# Nanobody substitutions against endoribonuclease YbeY

The target was endoribonuclease YbeY from Eubacteriales.

Target sequence: MTVELWNQVPPNLSFHYRQLAQQVVQTACEAEQFPYAPEVSITLTDDAHIRELNRESRGIDAPTDVLSFPMVDYCRPADYTLLEENLEACINPDTEEVCLGDIVLSLERVRAQAEAYGHSVRREYAFLIAHSMLHLLGYDHMEEEERAVMEEHQRIIMHRLGIKR

Starting nanobody, numbered sequentially along the chain: QVQLQESGGGLVQAGGSLRLSCAASGSGFDLLDMTWYRQAPGKQREWVATMISDGVKFYASSVEGRFTLSRDNAKNTVYLQMNSLKPEDTAVYYCNLQERLLDYWGQGTQVTVSS

This is the structural model for those sequences.
Amino acid sequence: MTVELWNQVPPNLSFHYRQLAQQVVQTACEAEQFPYAPEVSITLTDDAHIRELNRESRGIDAPTDVLSFPMVDYCRPADYTLLEENLEACINPDTEEVCLGDIVLSLERVRAQAEAYGHSVRREYAFLIAHSMLHLLGYDHMEEEERAVMEEHQRIIMHRLGIKR
Amino acid sequence: QVQLQESGGGLVQAGGSLRLSCAASGSGFDLLDMTWYRQAPGKQREWVATMISDGVKFYASSVEGRFTLSRDNAKNTVYLQMNSLKPEDTAVYYCNLQERLLDYWGQGTQVTVSS
Repeated sequence: MTVELWNQVPPNLSFHYRQLAQQVVQTACEAEQFPYAPEVSITLTDDAHIRELNRESRGIDAPTDVLSFPMVDYCRPADYTLLEENLEACINPDTEEVCLGDIVLSLERVRAQAEAYGHSVRREYAFLIAHSMLHLLGYDHMEEEERAVMEEHQRIIMHRLGIKR
Repeated sequence: QVQLQESGGGLVQAGGSLRLSCAASGSGFDLLDMTWYRQAPGKQREWVATMISDGVKFYASSVEGRFTLSRDNAKNTVYLQMNSLKPEDTAVYYCNLQERLLDYWGQGTQVTVSS
């Protein structure tokens, strides 16, 4: 498993945020029964940089808390059939790791949301990485039924991490 | 847990105004990001405007200067004031409220701008 973590801004985080990111990625993949070792890139940034990226990638000229850029295609959430059929295109031949994609996280949104919900910054950081991992595994929440499924899977990941609601 | 009800759509002449409302039920309304989208027949859903939970507002270039977001936390309601309406503004308008994990969508309200 490889979790590459890039700081576009000084993180100013008082917890072991690299180790926590690795724990979240591993836990999400285990909970979703991902059959390969994952490779994931995580960029820690601010509202200004993520707004620019959101405009370019989604056509939304506004900040958001997290952006996910999946590199694996799925027929359904956590259905690995297409990946298995196209594994050579997705796998690193030297490590046998599958590149799931990229996560971009605004630390300004993490701090604002932690304060607003009355949670630690550590908890909000883990929560948003777990959310983005579900996107990288083919989940979405554009429709009500998809939202309910994704909520349940998110809850399971957070419970396994020992990070309660 | 959040349920949304849009209202305020209708038929208006070009150059006219409408005010769309999105009423939310549930707690934590002031914590939500809110977005208006629109979808014209046969077109993809288009982003119109977003207010993040801090109250900072962002607009699509096609509506900036004509449309204004506002929020009434006491009524759990967000508004889209639409001025100087054009026929190309004709669409179904959707309210989206985002709790940090999940989106909540309304049913949409029709806006028709006649020449």

All structures and outcomes described here were computed, and none was measured in an experiment.

## Round 1: S53N, F58Y and Q98R

Together, S53N and F58Y in CDR2 and Q98R in CDR3 outperformed the starting nanobody in silico, giving the first working design. Serine 53 had lacked a stable partner, whereas asparagine hydrogen-bonded to target R109. Y58 kept the phenylalanine's contacts with target R51, A62 and P63 but lost D61. R98, replacing an unengaged glutamine, lay near the similarly charged target R58. Binder L101 also gained a backbone hydrogen bond to target H141. The added bonds may have helped, but no substitution could be credited individually.

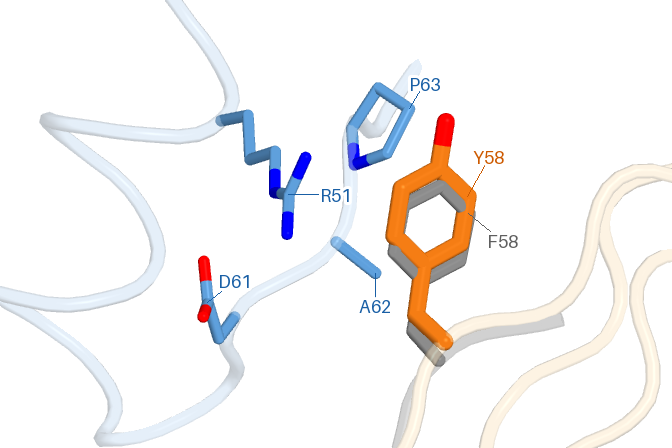
F58Y beside target R51, D61, A62 and P63, with the old side chain gray, the new one orange and target residues blue. Here and below, any dashes link polar atoms that lie close in one sampled model; the description keeps to bonds found in a majority of the models.

## Round 2: D33N, R98L and Y104K

D33N in CDR1, with R98L and Y104K in CDR3, was predicted to be strongly deleterious and was discarded. Binder D33 had made no lasting contact, R98 had been near target R58, and Y104 had rested against target R147. Replacing that aromatic ring with lysine may have introduced repulsion, but the variant could not be placed reliably on the target.

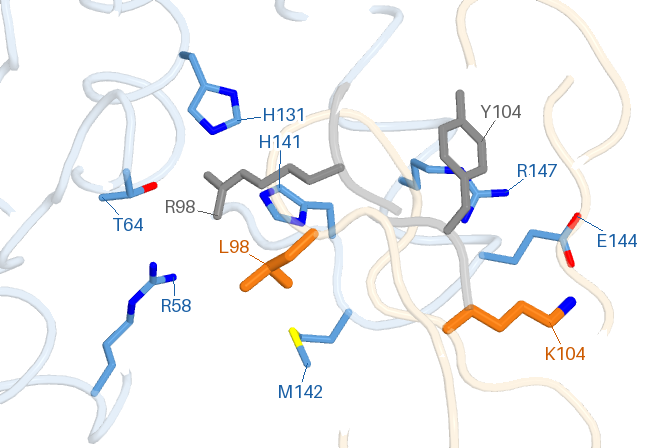
R98L and Y104K overlaid on the earlier pose, near target R58, H141 and R147.

## Round 3: Y58N and L101E

Pairing Y58N with L101E scored far below the working design, which was retained. Binder Y58 had covered target R51, A62 and P63, while L101 had nestled against target F127, H131 and Q154. No dependable binding geometry emerged, plausibly because both substitutions traded large hydrophobic surfaces for polar groups.

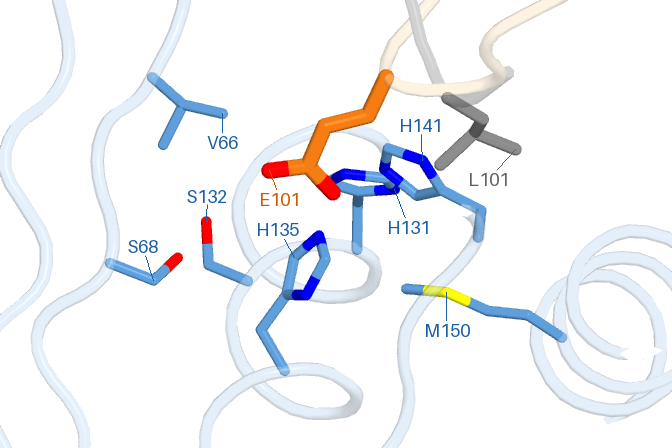
L101E overlaid on the earlier pose, near target V66, H131, H135 and H141.

## Round 4: D33E

D33E alone was predicted to improve binding and entered the working design. The aspartate had been unengaged, and the longer glutamate approached target D65, a pairing of like charges that did not explain the gain. CDR1 also rearranged: binder L32 took over from L31 against target A116 and Y117, and binder D30 reached Y117. This repacking may have outweighed both the repulsion and a lost contact between binder I52 and target P63.

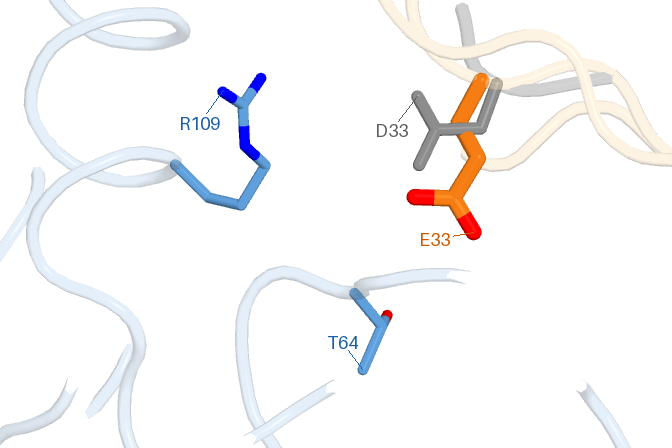
D33E with target T64 and R109.

## Round 5: L32N and L102I

The combination of L32N in CDR1 and L102I in CDR3 underperformed in silico and was dropped. N32 stayed against target Y117 and hydrogen-bonded to Q113, but gave up the leucine's contact with A116. I102 still met target R147 and E151 but no longer H141, and binder L101 lost a backbone hydrogen bond to target H131. The new polar bond apparently did not compensate for these losses.

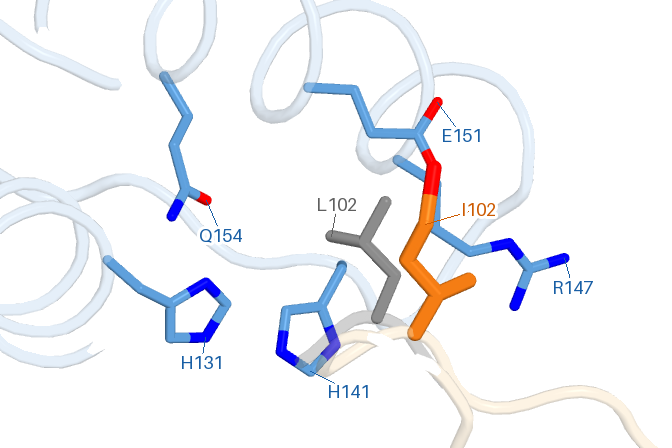
L102I among target H141, R147 and E151.

## Round 6: L101I and D103H

L101I with D103H, both in CDR3, was predicted to be harmful, so the working design stood. I101 kept target F127 and H131 as neighbors but lost L128, along with the backbone hydrogen bonds to H131 and H141. H103 still touched target H141 and bonded to R147 through the backbone, but lacked the aspartate's hydrogen bond to H141. Either substitution could have loosened the loop.

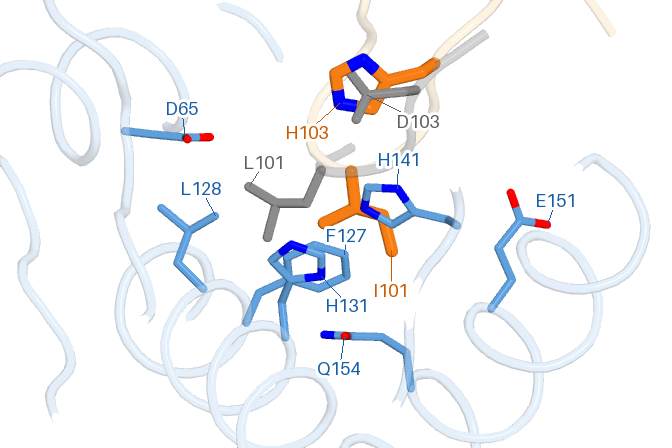
L101I and D103H near target F127, L128, H131 and H141.

## Round 7: D54E and K57T

With D54E and K57T in CDR2, the nanobody scored above the working design and replaced it. D54 had had no consistent partner, whereas glutamate, one methylene longer, formed a salt bridge with target R109. Binder I52 also regained target P63. Neither lysine nor threonine at position 57 engaged the target, making the bridge an attractive explanation, although the two substitutions were not separated.

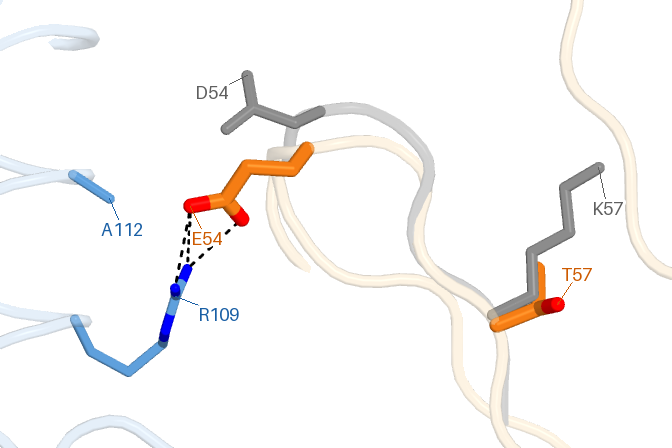
D54E and K57T with target R109 and A112.

## Round 8: L101I

On its own, L101I was predicted to impair binding severely and was rejected. Isoleucine touched target F127, H131 and Q154, but again lost L128 and the backbone hydrogen bonds to H131 and H141. New contacts elsewhere, including a salt bridge from binder R100 to target E124, did not rescue it. Isoleucine is as hydrophobic as leucine but branches closer to the backbone, so this site probably selected for shape.

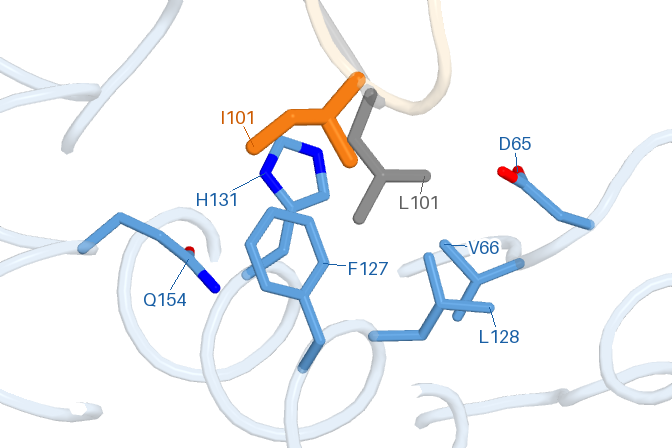
L101I among target F127, L128, H131 and Q154.

## Round 9: M34T

The CDR1 substitution M34T was predicted to be roughly neutral and was not carried forward. Neither methionine nor threonine made sustained contact with the target, consistent with the lack of effect.

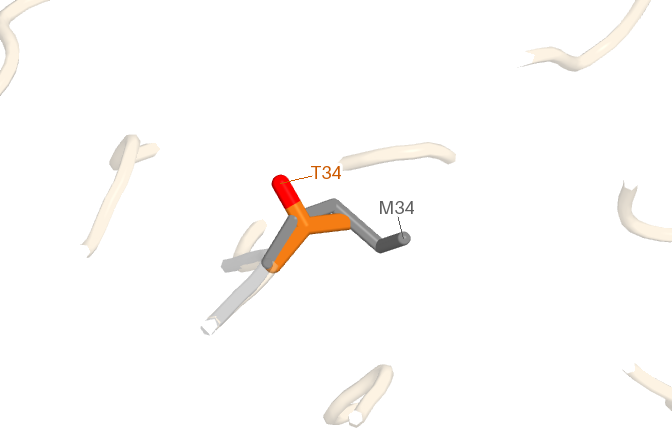
M34T, with no target residue close enough to be drawn.

## Round 10: Y58E and R100V

Y58E together with R100V underperformed by a wide margin in silico and was set aside. Binder R100 had lain along target Y117 and F127, with a backbone hydrogen bond to Y117, despite the nearby positive charges of target R123 and R165. Valine probably could not span that surface, and glutamate removed the ring that had met target R51, A62 and P63. The modelled placement was too uncertain to test either idea.

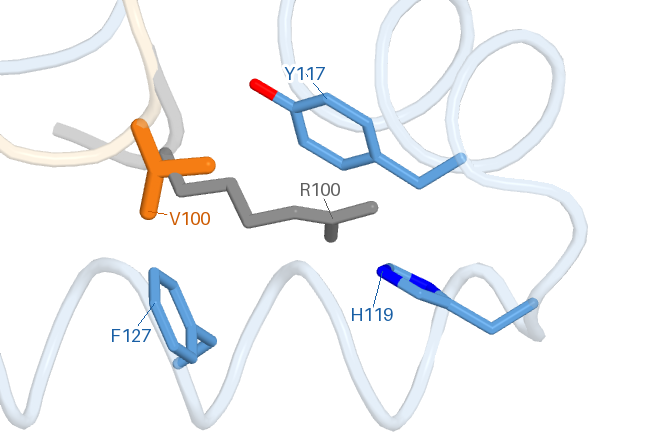
R100V overlaid on the earlier pose, near target Y117, H119 and F127.

## Round 11: I52L, E54D and L102I

The three conservative substitutions I52L, E54D and L102I were jointly predicted to be deleterious and were not kept. L52 retained target P63 and added R109, D54 preserved the salt bridge to R109, and I102 kept target H141, R147 and E151. The visible losses lay elsewhere: binder L32 left target A116, and binder D103 lost its hydrogen bond to target H141. Small changes in shape may therefore have disturbed other parts of the interface.

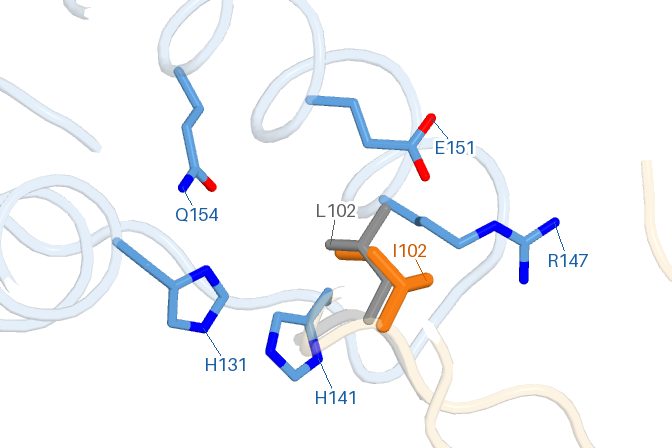
L102I beside target H141, R147 and E151.

## Round 12: L31T and E54D

A variant carrying L31T and E54D scored below the working design and was abandoned. Position 31 made no persistent contact before or after. D54 still paired with target R109, but binder L32 again lost target A116. Keeping the bridge with a shorter side chain may have shifted the nanobody.

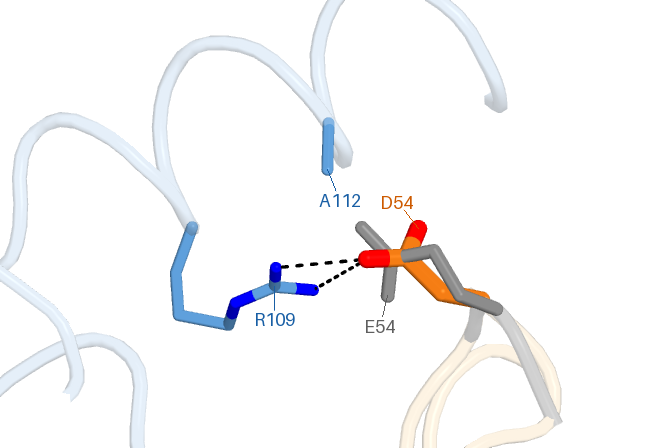
E54D with target R109 and A112.

## Round 13: Y58D, R100G and Y104H

Combining Y58D, R100G and Y104H was predicted to be very harmful, and the working design was unchanged. The original side chains had supported separate target patches: Y58 around P63, R100 at Y117 and F127, and Y104 at R147. Each replacement was smaller, and glycine also made CDR3 more flexible, which may explain why no credible complex was obtained.

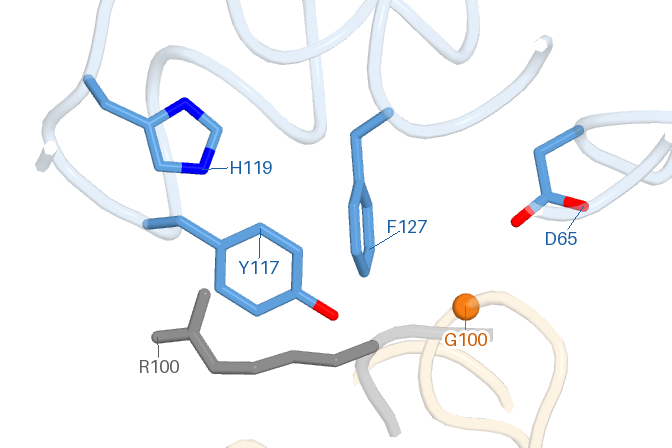
R100G overlaid on the earlier pose, near target Y117, H119 and F127.

## Round 14: I52L and E54D

I52L plus E54D underperformed the working design in silico and was not adopted. L52 again reached target R109 as well as P63, and D54 held the salt bridge, but binder T50 lost target A62. The extra contact may have come at the expense of CDR2's overall fit.

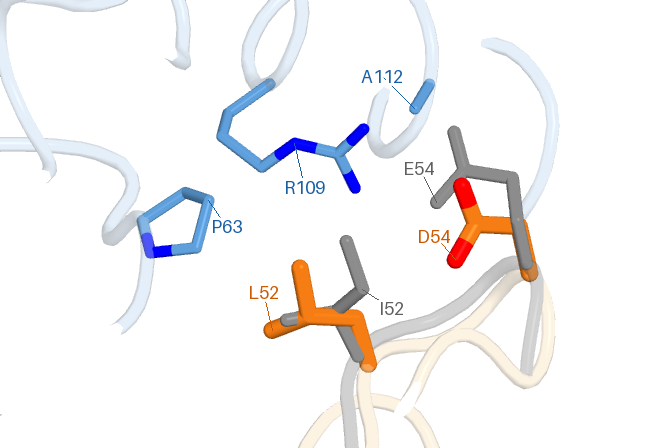
I52L and E54D with target P63, R109 and A112.

## Round 15: E54D and L102I

E54D with L102I was predicted to impair binding and was also left behind. The bridge to target R109 survived, but I102 lost target H141, and binder L101 lost its backbone hydrogen bonds to target H131 and H141. Every variant containing E54D had scored lower, suggesting that glutamate's length mattered, although the reversal was never tested alone.

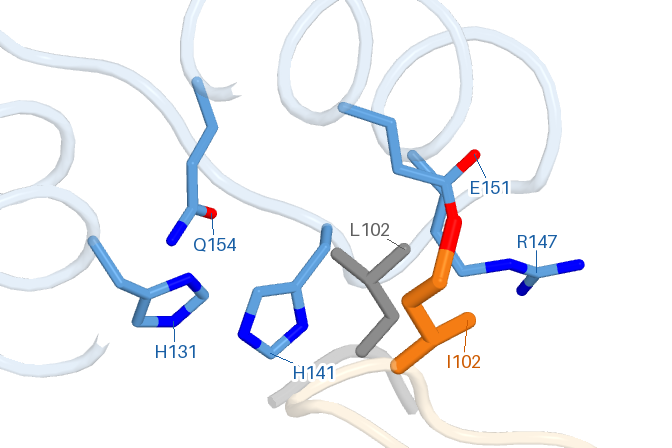
L102I near target H131, H141, R147 and E151.

## The resulting design

The best design came from round 7 and carried D33E, S53N, D54E, K57T, F58Y and Q98R. It scored far above the starting nanobody, with a confidently modelled interface in which binder R98 formed a salt bridge with target D65.

Final sequence: QVQLQESGGGLVQAGGSLRLSCAASGSGFDLLEMTWYRQAPGKQREWVATMINEGVTYYASSVEGRFTLSRDNAKNTVYLQMNSLKPEDTAVYYCNLRERLLDYWGQGTQVTVSS

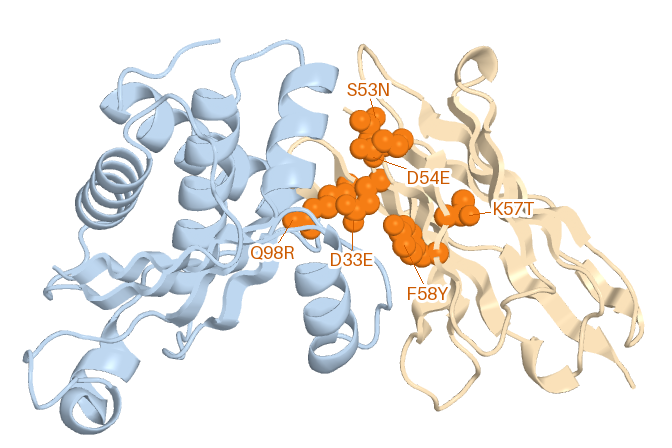
The final complex, with the target pale blue, the binder pale orange and side chains that differ from the start as orange spheres.

## What the predictions favored

The clearest preference was for leucine at binder position 101, set against target F127, L128 and H131, with backbone hydrogen bonds to H131 and H141. Even isoleucine was a poor replacement.

The other preferences rested mostly on combined substitutions. In CDR3, the predictions favored a long R100 along target Y117 and F127, leucine at 102 and aspartate at 103 beside target H141, and an aromatic Y104 against target R147. In CDR2, they favored an aromatic residue at 58 and isoleucine at 52 near target P63, with glutamate at 54 reaching target R109. In CDR1, they favored hydrophobic L32 against target A116 and Y117, and E33, whose benefit was isolated but seemed indirect. Framework residues Y37 and W47 met target I60, and W105 met target M142, though none was varied.

The predictions argued against small polar residues at binder position 58, truncation of R100, isoleucine at 101 or 102, and shortening E54. Preserving charge or hydrophobicity was often not enough, as this target appeared sensitive to side-chain length and branching.